# Tuning a nanobody against an Arf-GAP domain

The target was an Arf-GAP domain-containing protein from Opisthokonta, possibly just one domain of it. The nanobody's site combined a helix face, neighbouring strands and flanking loops.

Target sequence: MASPRTRRVLKDLKLVDGNNNCFECGSHNPQWVSVTYGIWICLECSGKHRSLGVHLSFVRSVSMDKWKDSELEKMKAGGNKMCKEFFRSQPDYHEGMSLQEKYNTKAAALLRDKVIAFK

Starting nanobody: ELQLVESGGGLVQAGGSLTVSCAASGSGFTIYMMGWSRQAPGKERELVAEIFSNGNTNYADTVKGRFTISRDNAKNTLYLQMNSLKPEDTAMYYCAAYVTDSSTGKFDLYWGQGTQVTVSG

Co-folded model of the target and the binder:
Amino acid sequence: MASPRTRRVLKDLKLVDGNNNCFECGSHNPQWVSVTYGIWICLECSGKHRSLGVHLSFVRSVSMDKWKDSELEKMKAGGNKMCKEFFRSQPDYHEGMSLQEKYNTKAAALLRDKVIAFK
Amino acid sequence: ELQLVESGGGLVQAGGSLTVSCAASGSGFTIYMMGWSRQAPGKERELVAEIFSNGNTNYADTVKGRFTISRDNAKNTLYLQMNSLKPEDTAMYYCAAYVTDSSTGKFDLYWGQGTQVTVSG
């Protein structure tokens, strides 16, 4: 389970950067994340992200999983607003893409590297 | 092999109440969380409520204050008490569970077959 300090950090992050709505579908108050991008996602979309495979998206629950400091840093480096703006700025992305297509773009690969580089 | 079986759906008048339940059966699993999603005709399936093994709950804004999710841990049975029902609550209601299979260690999301709730009036 997440420590009290970890829960506090994540609670604060959730209040900013559009993180209180699922990155994929907009559902309010997401309880799951993809650490790979620092994005917040709902139950439905957590299942879709897991089907991509861990190399493309690493899903964790906000309250139930044990968190590493490196994972918290990825959440700080990412964010729903930042990732959405990044995708929209990229030539190989468009809003109608399937989840599988979206996360296999060069845009997604660059985003993964960007989040890792900032720790 | 986990099995999720919903029951309790039916036809109810607007303003009425209904409880749906989901029995989780099988052996060799640890249930991490359970939840309810619903799918109305012509719409995407959407989260209704979820409850984690630590007792934390989350509700969609459209159902807050009207719906209550609960779980009988001894029976691995999930409940959704639906009060003050509206025609827009009409949907197929699906049970969900994240579990870890103790034989393989796999952590996966499973869905039931659904139970229909129809709110008239």

Every structure and effect here was computed, and nothing was measured. Numbering runs sequentially along each chain rather than following an antibody scheme.

The target's helix presented Leu43, Glu44, Ser46 and Arg50, its strands Trp32 and Ser61, and its loops His28, Asn29, Gln31, Ser63 and Met64. In each round, a script made one swap in the best design so far.

## CDR1 against the strands and adjoining loop

Round 1 tried Tyr32Asn, which was predicted to weaken binding greatly. Binder Tyr32 had rested against target Trp32, Ser61 and Met64 and hydrogen-bonded to Ser61 and Asp65. With asparagine, no reliable binding pose emerged. A short amide can form hydrogen bonds, but probably could not replace the ring's broad surface.

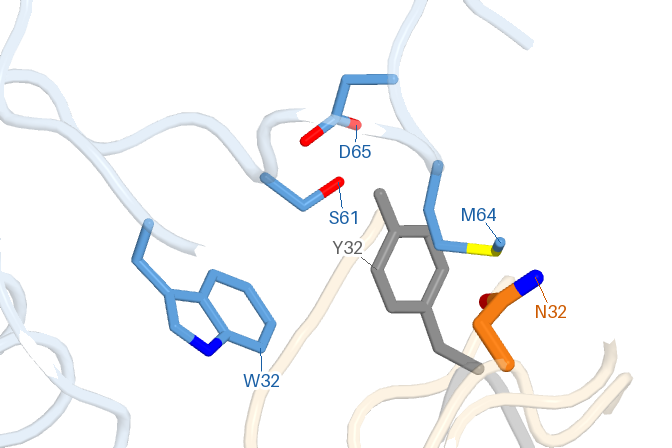
Tyr32Asn, with the old side chain gray, the new one orange, and target Trp32, Ser61, Met64 and Asp65 blue. Dashes in these pictures mark polar contacts in a single prediction; the text goes by what most predictions agree on, which may be fewer bonds.

Round 2 tried Tyr32Phe, which was predicted to boost binding and was carried forward. Phenylalanine gave up the hydrogen bonds but kept the packing and extended it to target Ser63. Target Met64 also changed partners, losing binder Phe52 and Asn54 and gaining Phe107. The ring apparently mattered more than its hydroxyl, whose bonds may not have repaid the cost of shedding water.

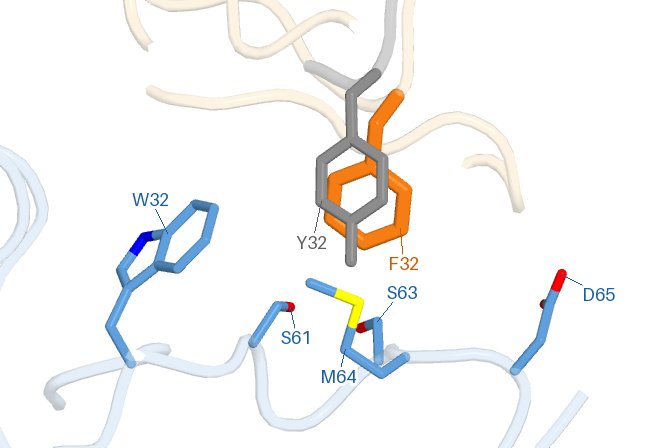
Tyr32Phe beside target Trp32, Ser61, Ser63, Met64 and Asp65.

## The CDRs around the target's helix and Trp32

Leu109Tyr, in round 3, was far inferior by the score. Leu109 in binder CDR3 had only grazed target Leu43 and Gly47, yet the variant could not be placed confidently. The larger ring may have lacked room, though such light contacts explained little.

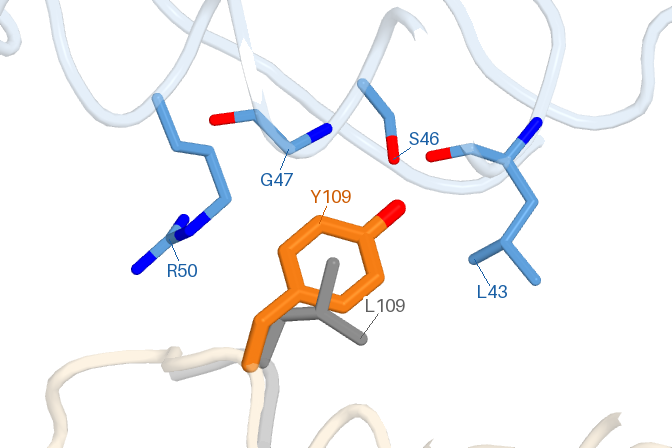
Leu109Tyr overlaid on the earlier pose, near target Leu43 and Gly47.

With Tyr98Asn in round 4, the nanobody was expected to be a much weaker binder. Its Tyr98 had lain against target Trp32, Leu43 and Arg50 while hydrogen-bonding to Ser46. The variant had no dependable pose, plausibly because asparagine was too short to bridge strand and helix.

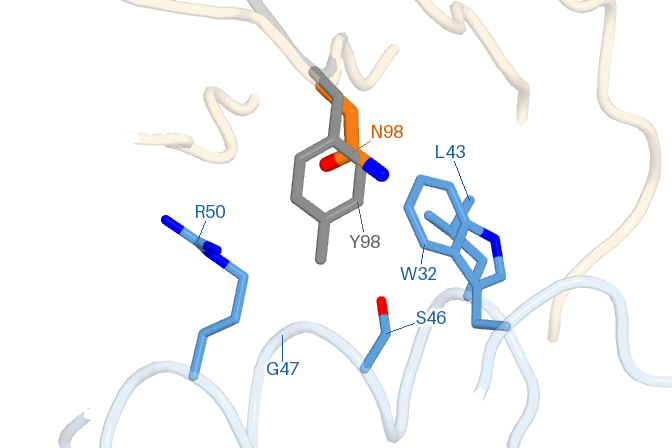
Tyr98Asn on the earlier pose, with target Trp32, Leu43, Ser46 and Arg50.

Round 5's Phe52Leu was predicted to diminish binding sharply. Binder Phe52 had packed against target Gln31 and Trp32, and leucine yielded no convincing complex. Leucine is hydrophobic too, but lacks the flat face that probably suited the target's amide and indole groups.

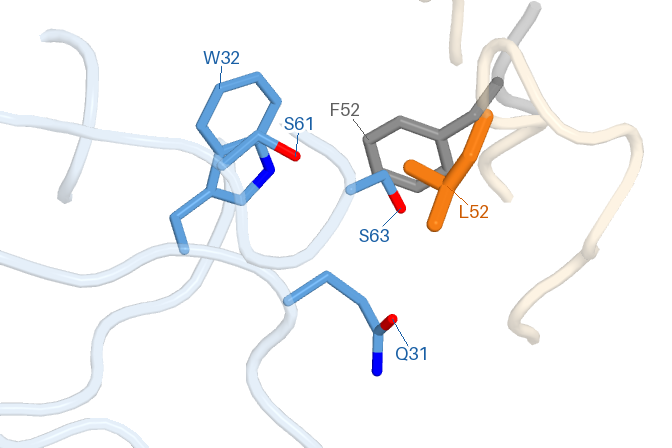
Phe52Leu on the earlier pose, facing target Gln31 and Trp32.

In round 6, Leu109Ile was predicted to weaken binding severely. The binder's leucine had merely brushed target Leu43 and Gly47, but even its isomer left the pose uncertain. Size could not explain that, so side-chain shape may have mattered for holding CDR3 in position.

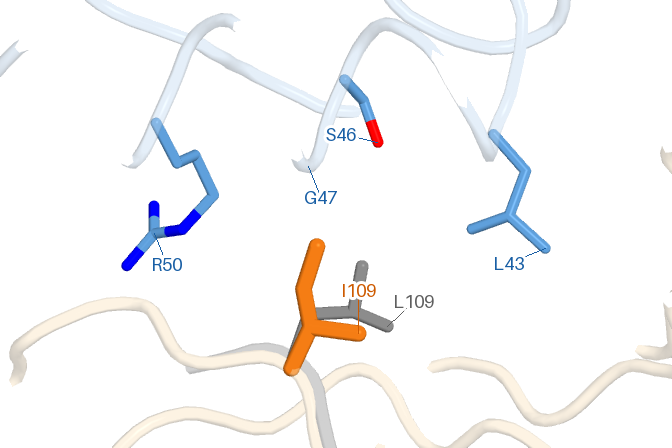
Leu109Ile superimposed on the earlier pose, by target Leu43 and Gly47.

Met33Val followed in round 7 and was far inferior by the score. Met33 in binder CDR1 had touched both target Trp32 and Leu43, whereas valine gave no trustworthy arrangement. A short, branched side chain probably could not follow methionine's path across this hydrophobic patch.

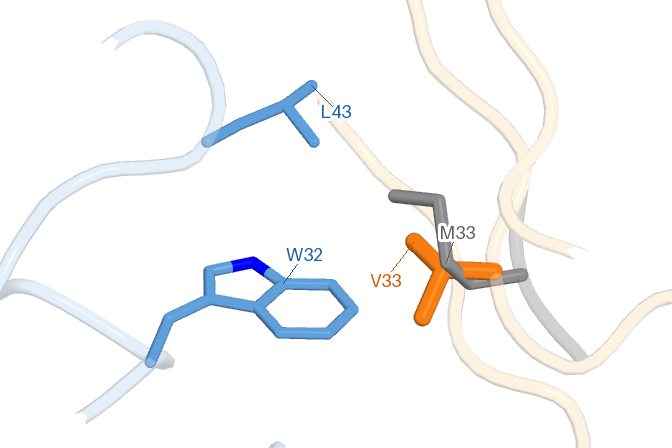
Met33Val on the earlier pose, against target Trp32 and Leu43.

## CDR2 and CDR3 along the target's loops

Round 8 brought Phe52Met, expected to be a much weaker binder. The binder ring's packing against target Gln31 and Trp32 gave way to an unresolved pose. A flexible hydrophobic chain seemed no substitute for a rigid aromatic one.

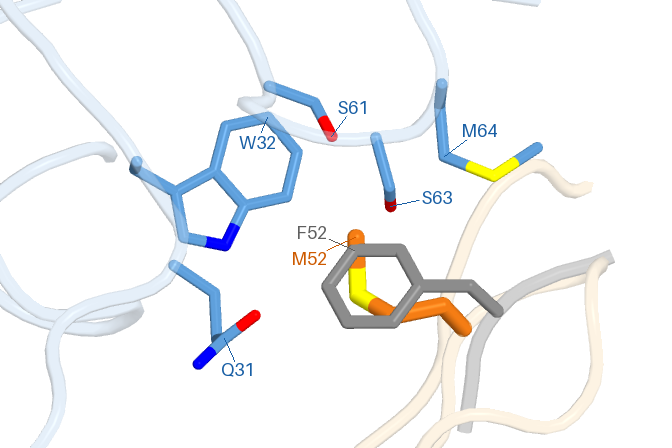
Phe52Met among target Gln31, Trp32, Ser61, Ser63 and Met64.

Asn54His, in round 9, was predicted to diminish binding. Both the old and new binder residues made only glancing contact with target Ser63, so the contacts did not explain the loss. Extra bulk may have been awkward in this part of CDR2.

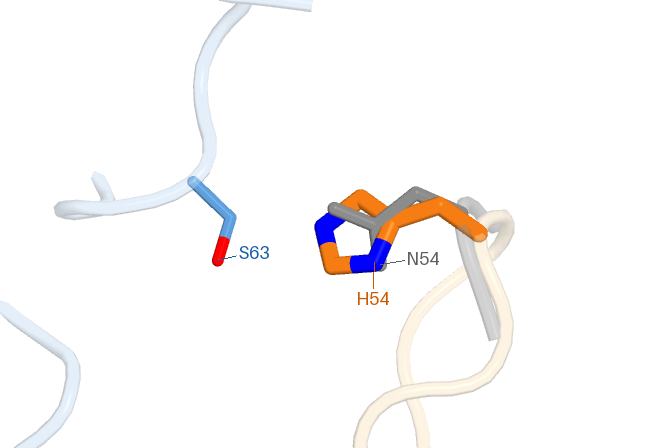
Asn54His next to target Ser63.

Round 10's Glu50Leu was predicted to weaken binding greatly. Binder Glu50 had leaned on target Gln31 and hydrogen-bonded to Trp32, and the variant found no reliable placement. Leucine's side chain cannot accept a hydrogen bond from the indole NH, which suggested that this tryptophan needed a polar partner as well as hydrophobic cover.

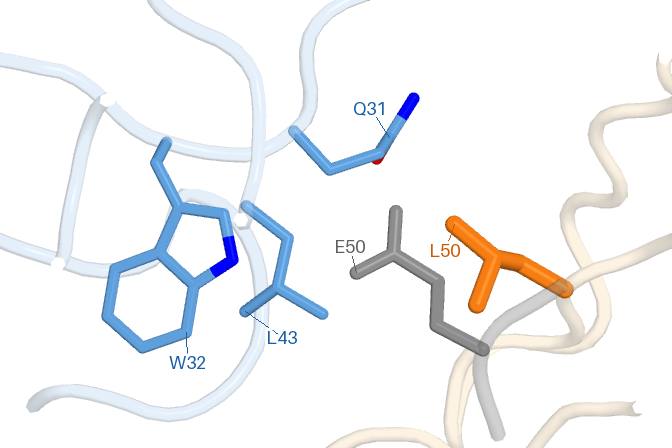
Glu50Leu with target Gln31, Trp32 and Leu43.

By the score, Phe107Tyr in round 11 was far inferior. The binder kept its backbone hydrogen bond to target Arg50, but the new ring lost the packing against target Trp32 and Met64. Binder Phe32 also parted from target Ser61. The added hydroxyl was probably hard to accommodate on this nonpolar surface.

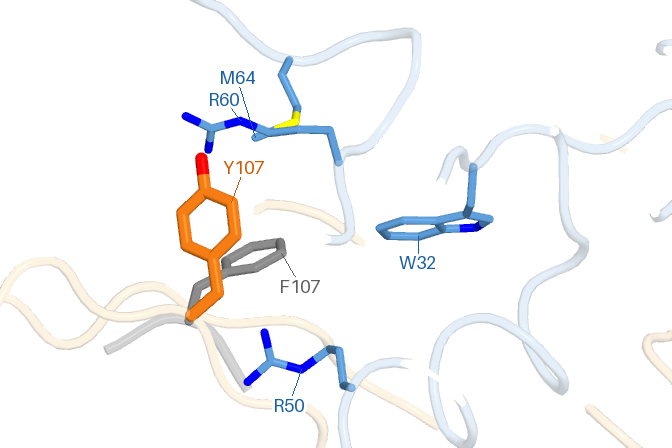
Phe107Tyr near target Trp32, Arg50, Arg60 and Met64.

Round 12 introduced Phe52Ser, which was predicted to diminish binding heavily. Serine removed the binder ring that had covered target Gln31 and Trp32, and no credible pose remained. Its small polar side chain presumably left that surface uncovered.

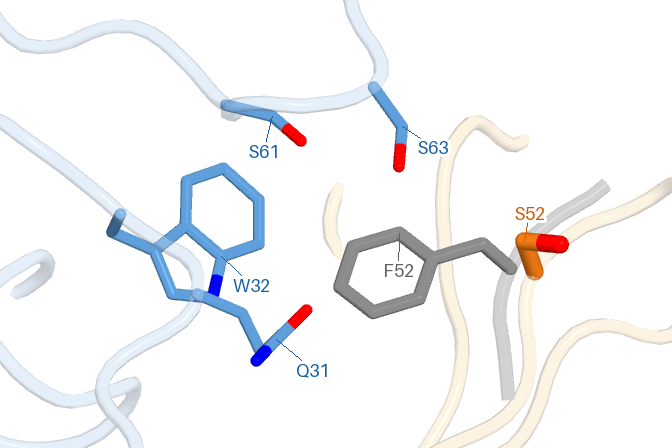
Phe52Ser laid onto the earlier pose, by target Gln31 and Trp32.

Round 13 introduced Asn54Ala, which was predicted to strengthen binding and joined Tyr32Phe in the best design so far. Asparagine had skimmed target Ser63, and alanine made no lasting target contact. However, binder Phe52 now packed against Ser63, and binder Asn56 hydrogen-bonded to it. A smaller residue may have let its neighbours settle closer, consistent with the loss seen for histidine.

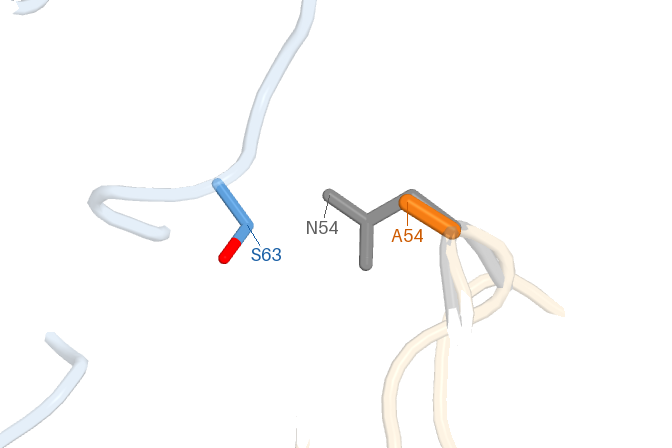
Asn54Ala next to target Ser63.

With Phe52Ile in round 14, the design was expected to be a far weaker binder. Its Phe52 had by then been contacting target Gln31, Trp32 and Ser63, and isoleucine produced no well-defined complex. As with leucine and methionine, hydrophobicity alone appeared insufficient.

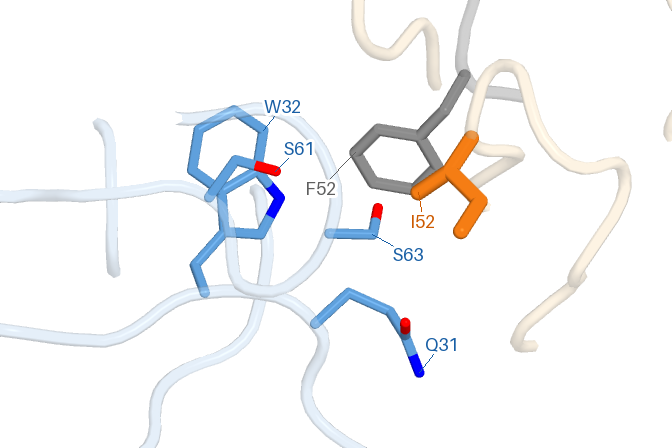
Phe52Ile facing target Gln31, Trp32, Ser61 and Ser63.

## The patch around target Trp32 and its polar rim

Met33Tyr, in round 15, was predicted to weaken binding markedly. Binder Met33 had fitted against target Trp32 and Leu43, but the tyrosine variant could not be positioned with confidence. Together with valine, this pointed to a space suited to a slender, flexible chain.

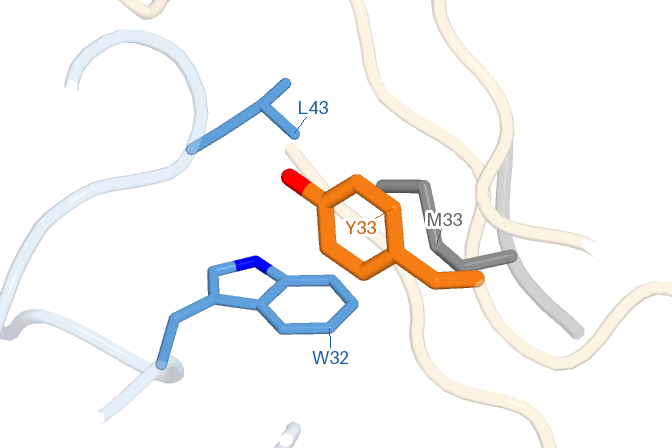
Met33Tyr against target Trp32 and Leu43.

Round 16's Tyr98Phe was far inferior by the score. The binder retained a ring where it had met target Trp32, Leu43 and Arg50, but lacked the hydroxyl for bonding to Ser46, and its pose became uncertain. Unlike the hydroxyl at binder position 32, this one seemed to be an anchor.

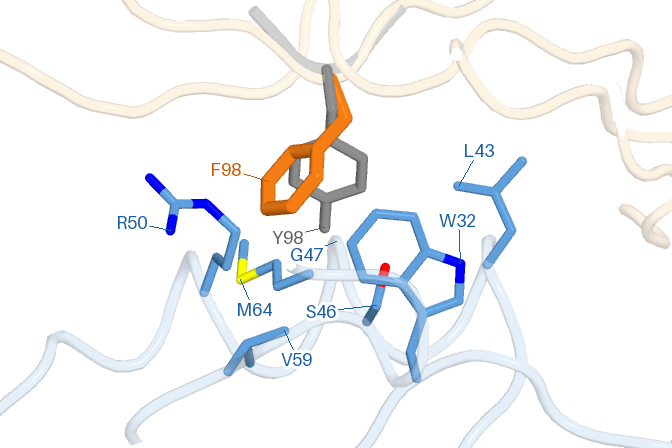
Tyr98Phe on the earlier pose, with target Trp32, Leu43, Ser46 and Arg50.

In round 17, Phe32Met was predicted to diminish binding greatly. Binder Phe32 had packed against target Trp32, Ser61, Ser63 and Met64, whereas methionine held no stable contact and the nanobody shifted. Binder Phe52 and Asn56 lost target Ser63, and binder Phe107 lost target Trp32. The ring probably helped set the whole orientation.

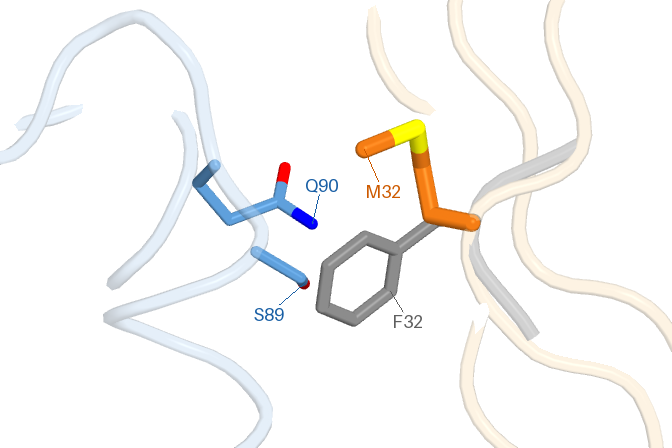
Phe32Met with the old binder laid onto the new pose, near target Ser89 and Gln90.

Round 18 repeated Phe52Ser, now alongside binder Ala54, and it was again expected to be a much weaker binder. Without the ring against target Gln31, Trp32 and Ser63, no dependable pose appeared. The nearby alanine evidently had not made that ring dispensable.

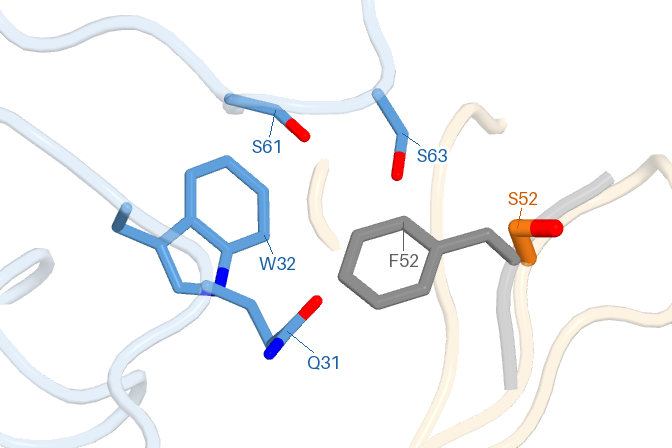
Phe52Ser on the earlier pose, with target Gln31, Trp32 and Ser63.

Asn58Arg, in round 19, was predicted to weaken binding severely. Binder Asn58 had hydrogen-bonded to both the backbone and side chain of target Asn29 and rested against Gln31. Arginine gave no convincing complex, probably because a long, charged chain could not reproduce the compact amide's geometry.

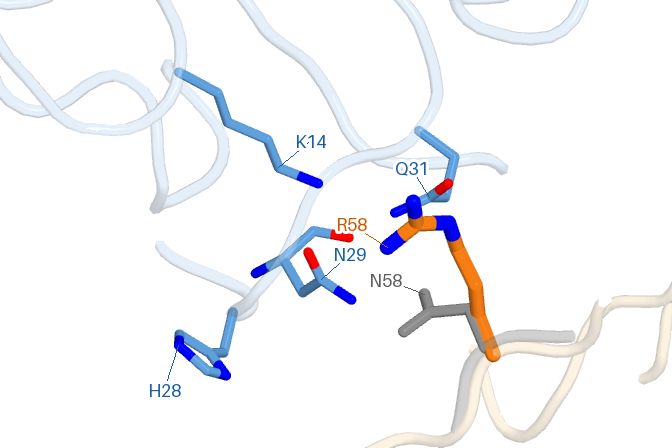
Asn58Arg on the earlier pose, near target Lys14, His28, Asn29 and Gln31.

## The interface as a whole

The overall best design was Tyr32Phe/Asn54Ala. It was far superior to the start by the score, and its interface was predicted with moderate confidence.

Final nanobody: ELQLVESGGGLVQAGGSLTVSCAASGSGFTIFMMGWSRQAPGKERELVAEIFSAGNTNYADTVKGRFTISRDNAKNTLYLQMNSLKPEDTAMYYCAAYVTDSSTGKFDLYWGQGTQVTVSG

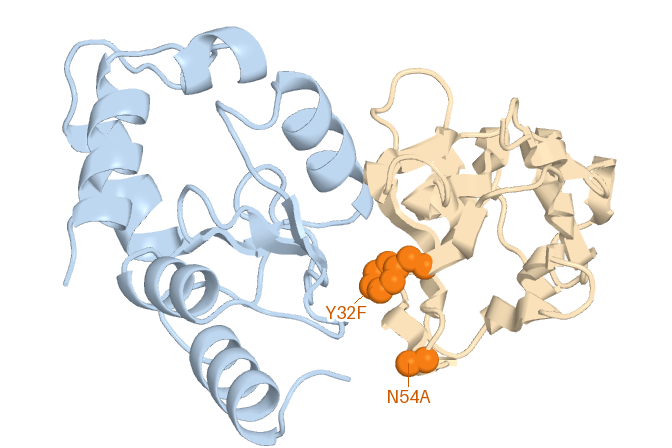
The final complex, with the target pale blue, the binder pale orange, and the Tyr32Phe/Asn54Ala side chains as orange spheres.

The predictions favored surrounding target Trp32 with closely fitted binder side chains: phenylalanines at 32, 52 and 107, a flexible methionine at 33, a hydrogen-bond-accepting glutamate at 50, and a tyrosine at 98 that also reached target Ser46. At the rim, they favored a compact amide at binder position 58 and a small residue at 54.

Salt bridges from binder Arg45 to target Glu44 and from binder Asp108 to target Arg50 also featured, as did framework packing by binder Leu47, Asp61 and Trp111. No swap tested their importance.

The predictions argued against replacing the binder's contact rings with aliphatic or small polar side chains, adding a hydroxyl at 107, or removing the one at 98. They also favored keeping binder Leu109, despite its light contact with the target.